The target is a nucleotidyltransferase domain-containing protein from Mammaliicoccus sciuri. Its site combines hydrophobic side chains from strands, loops and helices with several charged groups, and the binder is a 119-residue nanobody. All structures and binding effects here are computed predictions, with no experimental measurement behind them.

Target sequence: MEKYKKMIEQFIFDNDEILAAYYGGSIARNDSDSYSDIDLRLVVNEQTYKDKLLSKFTDSFENILFIEDKTNIFSVFHLDDLFKIDVFAFYKDELTPNIWLSNIDIIKDKDKFLSQIKRQSDKTVTISPARIAYIRNKYLAYLIETYKREKEKSFIMLITPSI

Starting nanobody: QVQLVESGGGLVQPGGSLRLSCAASGSISDFLLIGWYRQAPGEQRESVASMTGNGRTYYADSVKGRFTISRDNAKNTVALQMNSLKPEDTAVYYCHAVRWTEDGLEHYWGQGTQVTVSS

Folding the sequences together gives this model.
């Protein structure tokens, strides 16, 4: 893990067209293991040909077992020690605040672009879709309890007339 | 889970046109990326056309000027208009999408639709 992080970070700092970069997934959650994926996200300037940058990145690895996907926007490849690299390239206008960007491991951050997005994404985590779901679930529980009481009441009425 | 269903493939003569459509089980406005890839027998899958959530489009050089990607939010579909078709365009065409998830970016692929350009 650590040798690949050093390689990746060197590549990022050696290429000025990369304005910002971060790790997502298990690295950002701090739950990596020996065979974890490396989810790398690059933010590049508008003049960058993403496919050329991604090819240069992939070619910097000497131990590729096979390439799962190679595209103009992302690449997924597997190393001979079973590490999987998933790299995705963004222009700045393609990356906007969302709940998945509140927990990222920032590598490079020109003009604090990612820090601003992360801060705005933290605000969306504190706005309560979970609170809305909690209130909805309590309402559903109330409806179920009401149905059970009416069912028990109807059962008692059916038995009582039989006597 | 996201499901993608392609339609519109078939047999067409060189110079002809086809329109592929991809229907998604979720809102297409939630995708970071949606588009079309193709794979000919014995070849690696290649990107044909893609569209980001903010509407930016990407085209392979081999299809630029001939193919157009568009989306219809009312129908929740992404379409690929394929004009001036060549025998080299013969392939299985796959719908592809990327969405944010708790595990990072998740990639979804359709089952594919065959496009054959032949006399």
């Amino acid at each position: 893990m650590e040798k690949y992080k050093k390689m990746i970070e060197q590549f990022i700092f050696d290429n000025d067209e990369i304005l910002a970069a971060y790790y997502g997934g298990s690295i950002a959650r701090n739950d990596s293991d020996s065979y974890s994926d490396i989810d790398l996200r690059l933010v590049v300037n508008e003049q960058t040909y993403k496919d050329k940058l991604l090819s240069k990145f992939t070619d910097s690895f000497e131990n590729i077992l096979f390439i799962e996907d190679k595209t103009n926007i992302f690449s997924v490849f597997h190393l001979d020690d079973l590490f999987k690299i998933d790299v995705f390239a963004f222009y700045k206008d393609e990356l906007t605040p969302n709940i998945w960007l509140s927990n990222i491991d920032i590598i490079k951050d020109k003009d604090k672009f990612l820090s601003q997005i992360k801060r705005q994404s933290d605000k969306t985590v504190t706005i309560s879709p979970a609170r809305i779901a909690y209130i909805r679930n309590k309402y559903l529980a109330y409806l179920i309890e009401t149905y059970k009481r009416e069912k028990e009441k109807s059962f008692i009425m059916l038995i009582t007339p039989s006597i | 889970q996201v499901q993608l269903v392609e339609s519109g493939g078939g047999l067409v003569q060189p110079g002809g046109s086809l329109r592929l459509s991809c229907a998604a089980s979720g809102s297409i406005s939630d995708f970071l990326l949606i588009g079309w890839y193709r794979q000919a027998p014995g070849e690696q899958r290649e990107s044909v056309a893609s569209m980001t959530g903010n509407g930016r489009t990407y085209y392979a050089d081999s299809v630029k000027g001939r193919f157009t990607i568009s989306r219809d939010n009312a129908k929740n579909t992404v379409a690929l208009q394929m004009n001036s078709l060549k025998p080299e365009d013969t392939a299985v065409y796959y719908c592809h999408a990327v969405r944010w998830t708790e595990d990072g970016l998740e990639h979804y692929w359709g089952q594919g639709t065959q496009v054959t350009v032949s006399s």

Numbering is sequential along each chain and follows no antibody scheme. Each mutant is built on and compared with the current lead, initially the starting nanobody.

The first mutant has isoleucine in place of Leu32, a CDR1 residue resting on target Phe88 and Phe90, and lysine in place of Arg56, a CDR2 residue that touches target Tyr91 and forms salt bridges with Glu46, Asp93 and Glu94. With both introduced, predicted affinity falls. Isoleucine keeps both phenylalanines, but lysine loses Glu94 and Tyr91. Arginine's broader charged group may suit this acidic cluster better, though the two effects are not separated.

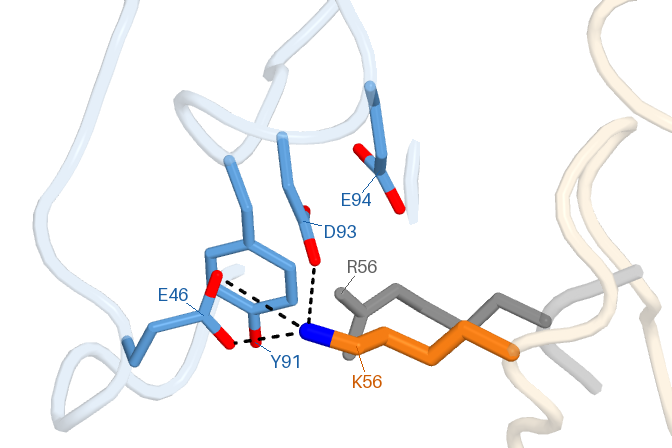
Lysine (orange) in place of Arg56 (gray), with target Glu46, Tyr91, Asp93 and Glu94 (blue). In every panel, a dashed line is a polar contact in that particular model; the text counts only contacts that most of the models share.

Next comes glycine in place of Thr101, a CDR3 residue that only grazes target Trp100. Calculations indicate that this favors complex formation, and the mutant becomes the current lead. Glycine adds no contact of its own, while small gains and losses appear elsewhere. A freer backbone may help the loop settle.

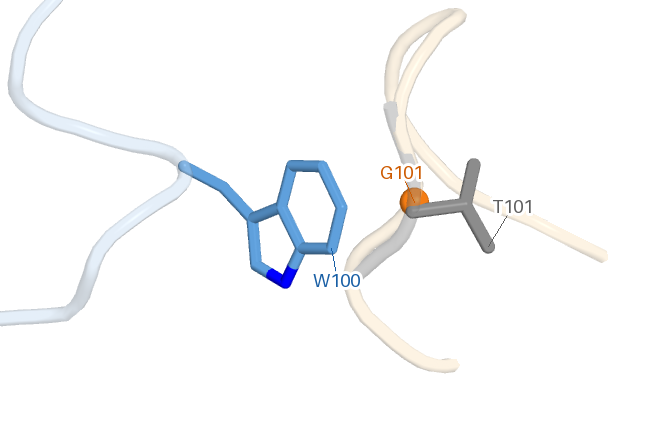
Glycine in place of Thr101, with target Trp100.

Also in CDR3, asparagine in place of Asp103, which pairs with target Arg29, accompanies methionine in place of Leu105, which lies against target Arg41 and Phe88. Adding them should leave binding about the same, and neither is kept. The salt bridge becomes a hydrogen bond while methionine also reaches target Phe90, so a loss and a gain may cancel.

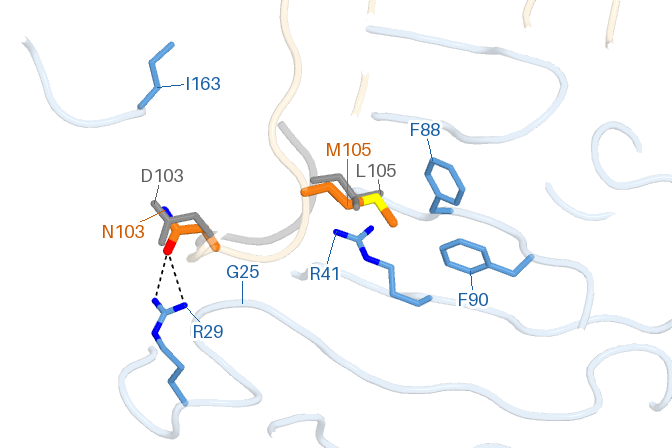
Methionine in place of Leu105 and asparagine in place of Asp103, with target Arg29, Arg41, Phe88 and Phe90.

Another pair puts leucine in place of Tyr58 in CDR2 and isoleucine in place of Glu102 in CDR3. The tyrosine hydrogen-bonds to target Lys50 and touches Asn72 and Ile73; the glutamate touches target Trp100 and bonds to Arg29 through its backbone. With these introduced, modelled affinity drops. Isoleucine preserves the glutamate's contacts, whereas leucine keeps only Ile73, making the missing ring and hydroxyl the likelier cause.

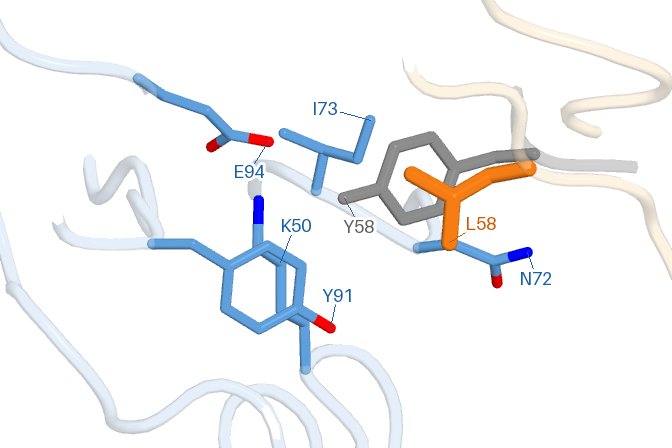
Leucine in place of Tyr58, with target Lys50, Asn72 and Ile73.

Arginine in place of Ser50 enlarges a CDR2 residue that scarcely reaches target Ile73. Calculations indicate that this strongly disfavors the complex. Arginine gains no partner, and the binder loses contacts with target Asp69, Thr71 and Asp93, suggesting that its bulk or charge disturbs the surrounding fit.

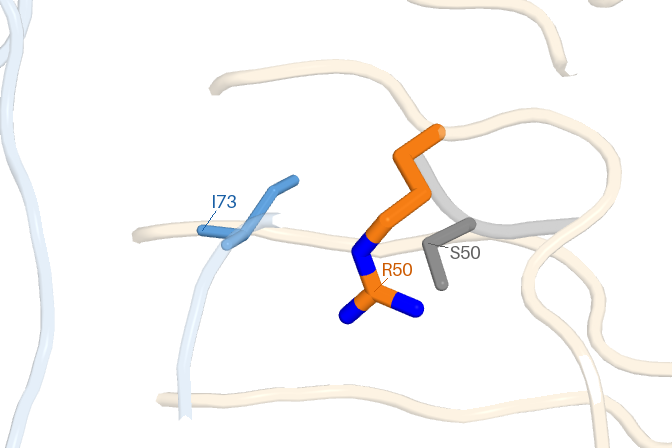
Arginine in place of Ser50, with target Ile73.

Tyrosine in place of Val98 changes a CDR3 residue that just brushes target Phe88. Adding it is predicted to make binding much weaker. The ring meets target Phe74 and Phe88 and hydrogen-bonds to Asp86, while binder Asn54 loses a bond to target Asp93. These contacts do not explain so large a drop, though crowding might.

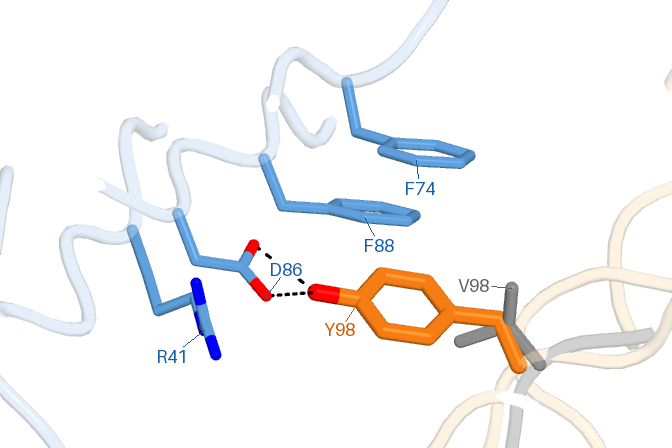
Tyrosine in place of Val98, with target Phe74, Asp86 and Phe88.

In CDR1, glutamine goes in place of Leu33, which sits against target Ile73 and Phe74. With it introduced, computed affinity falls. Glutamine keeps Ile73 but loses Phe74, and its polar amide is probably a poor match for this hydrophobic surface.

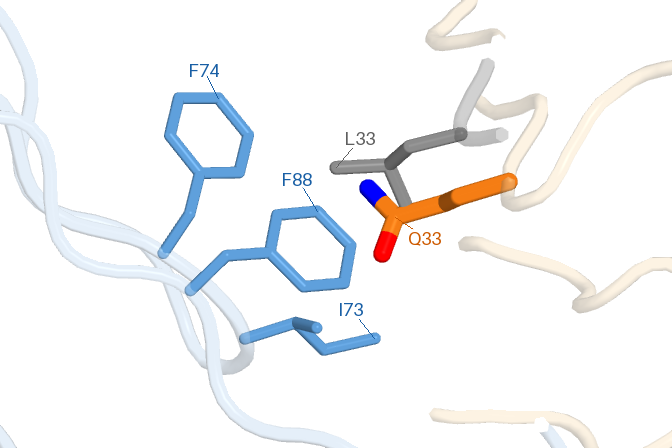
Glutamine in place of Leu33, with target Ile73, Phe74 and Phe88.

Proline in place of Tyr58 revisits the CDR2 contact with target Lys50, Asn72 and Ile73. Calculations indicate that it disfavors complex formation. Proline makes no lasting contact, and binder Tyr59 loses its backbone hydrogen bond to target Asn72, as it does in the leucine mutant. Tyr58 may therefore also help position its neighbor.

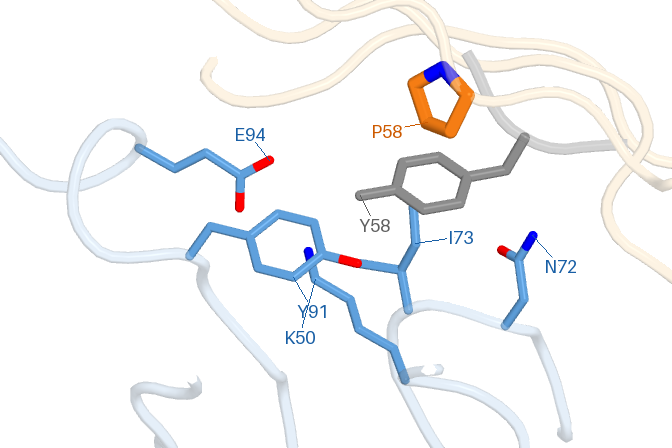
Proline in place of Tyr58, with target Lys50, Asn72 and Ile73.

Glutamate in place of Leu32 is now combined with lysine in place of Arg56. In the current lead, the leucine touches target Phe90, and the arginine engages target Tyr91, Asp93 and Glu94. Adding the pair is expected to weaken binding greatly. Glutamate leaves Phe90 and grazes Glu94, while lysine holds only Asp93. The drop exceeds that of the isoleucine and lysine pair, plausibly because a negative charge replaces hydrophobic packing near an acidic residue.

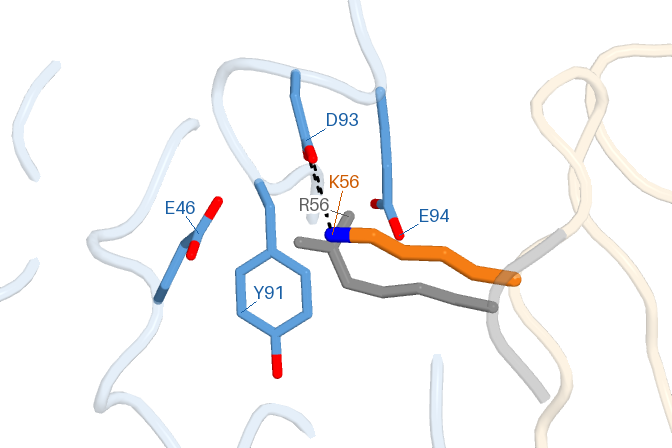
Lysine in place of Arg56, with target Glu46, Tyr91, Asp93 and Glu94.

Phenylalanine in place of Leu105 alters the CDR3 contact with target Arg41 and Phe88. With it introduced, predicted affinity rises, and it joins Gly101 in the current lead. The ring keeps both partners and adds target Phe90, while framework Tyr37 gains a hydrogen bond to target Asp69. Methionine also reaches Phe90, but its accompanying mutation leaves open whether a ring is needed or extra hydrophobic reach is enough.

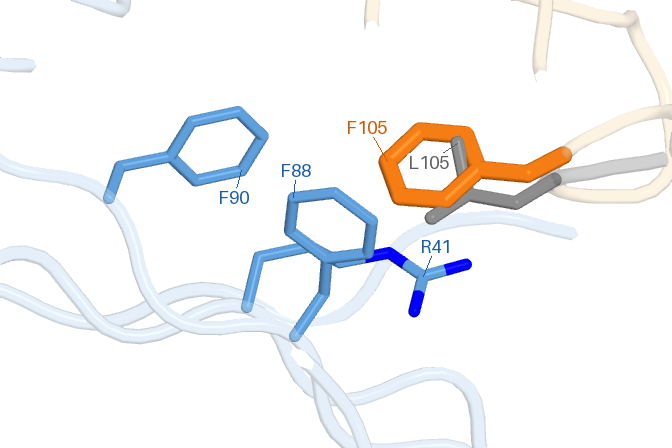
Phenylalanine in place of Leu105, with target Arg41, Phe88 and Phe90.

Lysine in place of Gly104 adds a side chain where CDR3 skims target Gly25, Asp39 and Arg41. Calculations indicate a roughly neutral effect on binding, and glycine stays. Lysine forms salt bridges with target Asp37 and Asp39, which may only repay the cost of shedding water and ordering a flexible side chain.

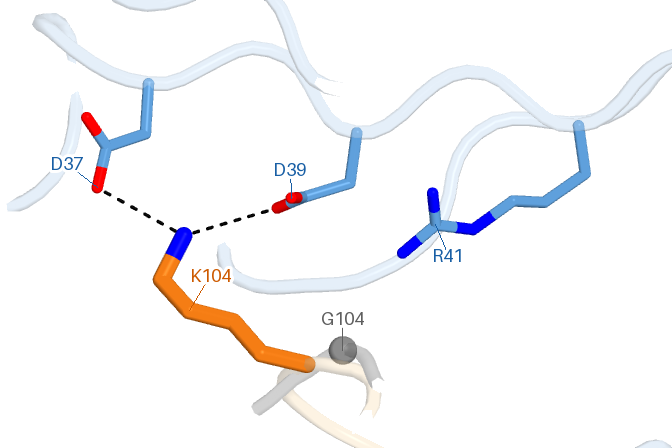
Lysine in place of Gly104, with target Asp37, Asp39 and Arg41.

The following mutant has glutamine in place of Trp100 and proline in place of Glu102. The binder's tryptophan lies among target Phe90, Leu95, Asn98, Trp100 and Leu101; its glutamate touches target Tyr134 and makes a backbone bond to Arg29. Adding both is predicted to make binding far weaker. Proline keeps that bond and meets target Trp100 and Lys138, but glutamine retains only target Trp100, and binder Leu32 loses both its phenylalanine partners. Removing the large indole is the likely cause, although proline may also distort CDR3.

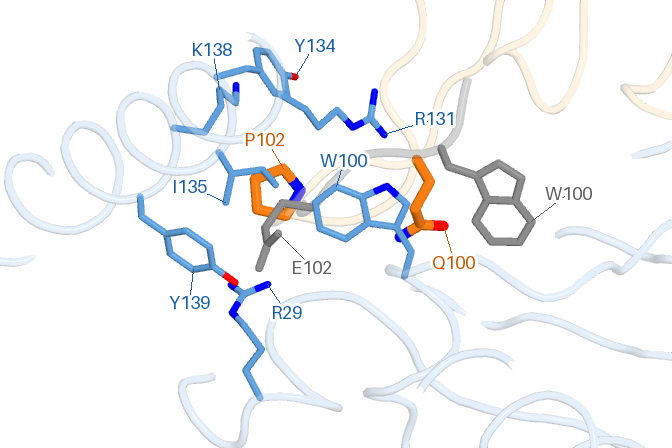
Glutamine in place of binder Trp100 and proline in place of Glu102, with target Arg29, Trp100, Tyr134 and Lys138.

Methionine in place of Thr52, a CDR2 residue touching target Glu94, comes with isoleucine in place of Val98, which now has no consistent contact. With both introduced, modelled affinity rises, and both enter the current lead. Methionine adds target Ile73, Phe88 and Phe90, and isoleucine reaches target Phe74. Fuller hydrophobic coverage probably helps, but neither mutation can be credited alone.

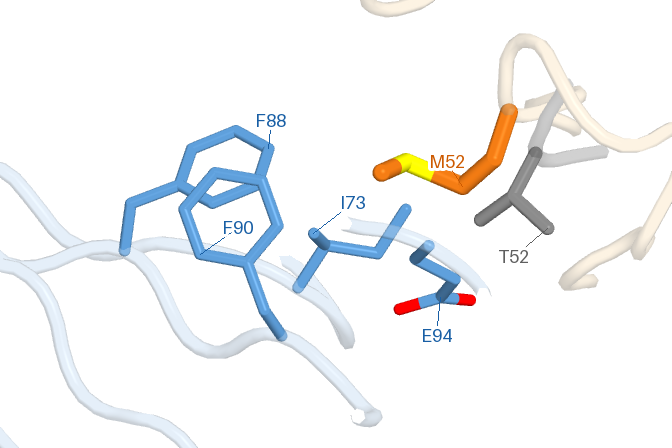
Methionine in place of Thr52, with target Ile73, Phe88, Phe90 and Glu94.

Methionine in place of Ser50 returns to the faint CDR2 contact with target Ile73. Calculations indicate little effect on complex formation, so serine remains. Methionine settles against target Thr71, Asn72 and Ile73 without evident benefit. Since a long side chain fits, arginine's penalty more likely reflects its charge or shape.

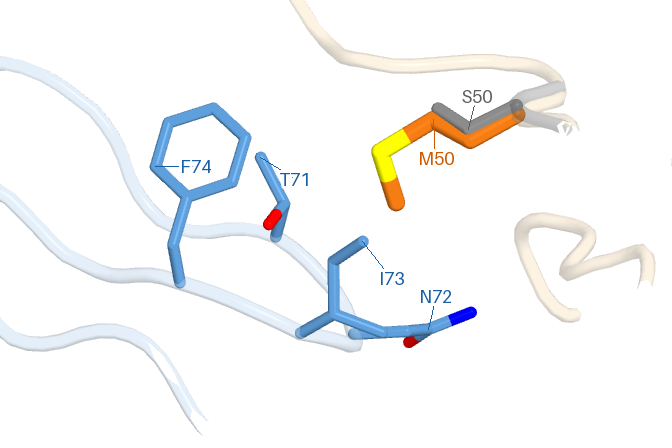
Methionine in place of Ser50, with target Thr71, Asn72 and Ile73.

Glutamate in place of Asp103 lengthens the CDR3 acid paired with target Arg29. Adding it is expected to leave binding much as it is, and aspartate is retained. The salt bridge gives way to glancing contacts with target Arg29 and Asp39, suggesting that it contributes little. That could also explain the asparagine mutant's neutral result.

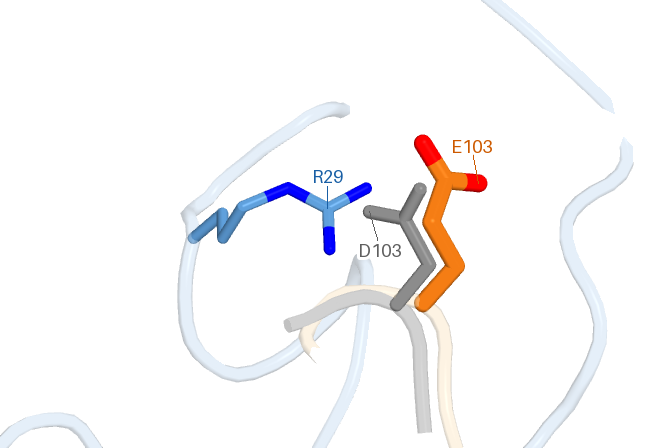
Glutamate in place of Asp103, with target Arg29.

Glutamate in place of Met52 changes the CDR2 residue spanning target Ile73, Phe88, Phe90 and Glu94. With it introduced, predicted affinity falls sharply. Glutamate forms a salt bridge with target Lys50 but gives up the packing and sits near the like charge of Glu94, which together probably outweigh the new bridge.

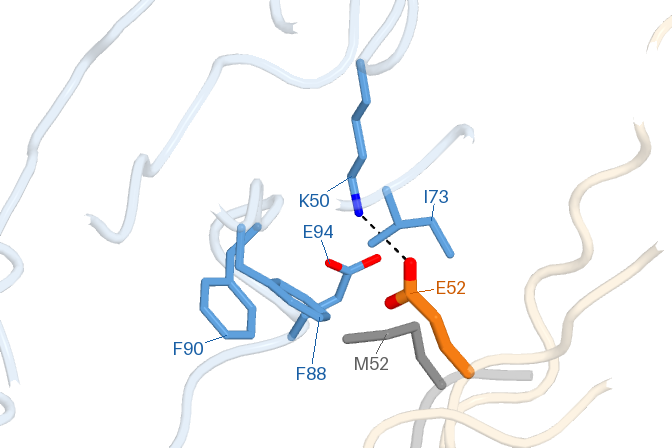
Glutamate in place of Met52, with target Lys50, Ile73, Phe88, Phe90 and Glu94.

The best design carries methionine in place of Thr52, isoleucine in place of Val98, glycine in place of Thr101 and phenylalanine in place of Leu105. It is predicted to bind far better than the starting nanobody, and its interface is modelled with confidence.

Final nanobody: QVQLVESGGGLVQPGGSLRLSCAASGSISDFLLIGWYRQAPGEQRESVASMMGNGRTYYADSVKGRFTISRDNAKNTVALQMNSLKPEDTAVYYCHAIRWGEDGFEHYWGQGTQVTVSS

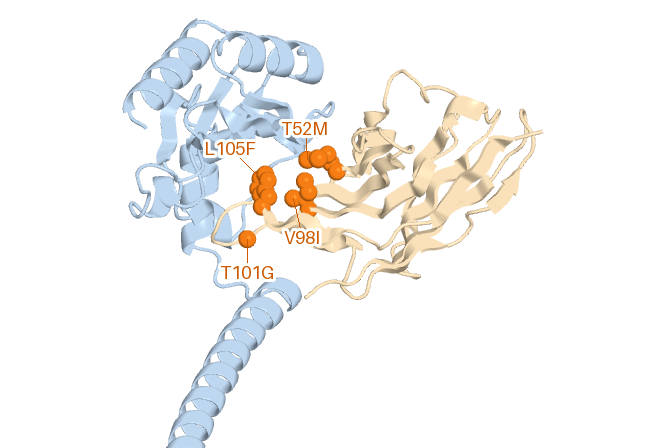
The final complex, with the target pale blue, the binder pale orange and the mutated side chains as orange spheres.

The predictions favor hydrophobic coverage of target Ile73, Phe74, Phe88 and Phe90. On the binder, that means leucines at 32 and 33, phenylalanine at 105, and Met52 together with Ile98. They also favor glycine at 101 and appear to favor keeping Trp100 for broad packing, Tyr58 for its ring and hydrogen bonds, and Arg56 for target Asp93 and Glu94, although Trp100 and Arg56 are changed only alongside other residues. Salt bridges from binder positions 103 and 104 and extra packing from 50 bring little predicted benefit. The changes to avoid in the binder are polar or acidic side chains at 32, 33 and 52, arginine at 50, tyrosine at 98, and loss of the aromatic rings at 58 and 100.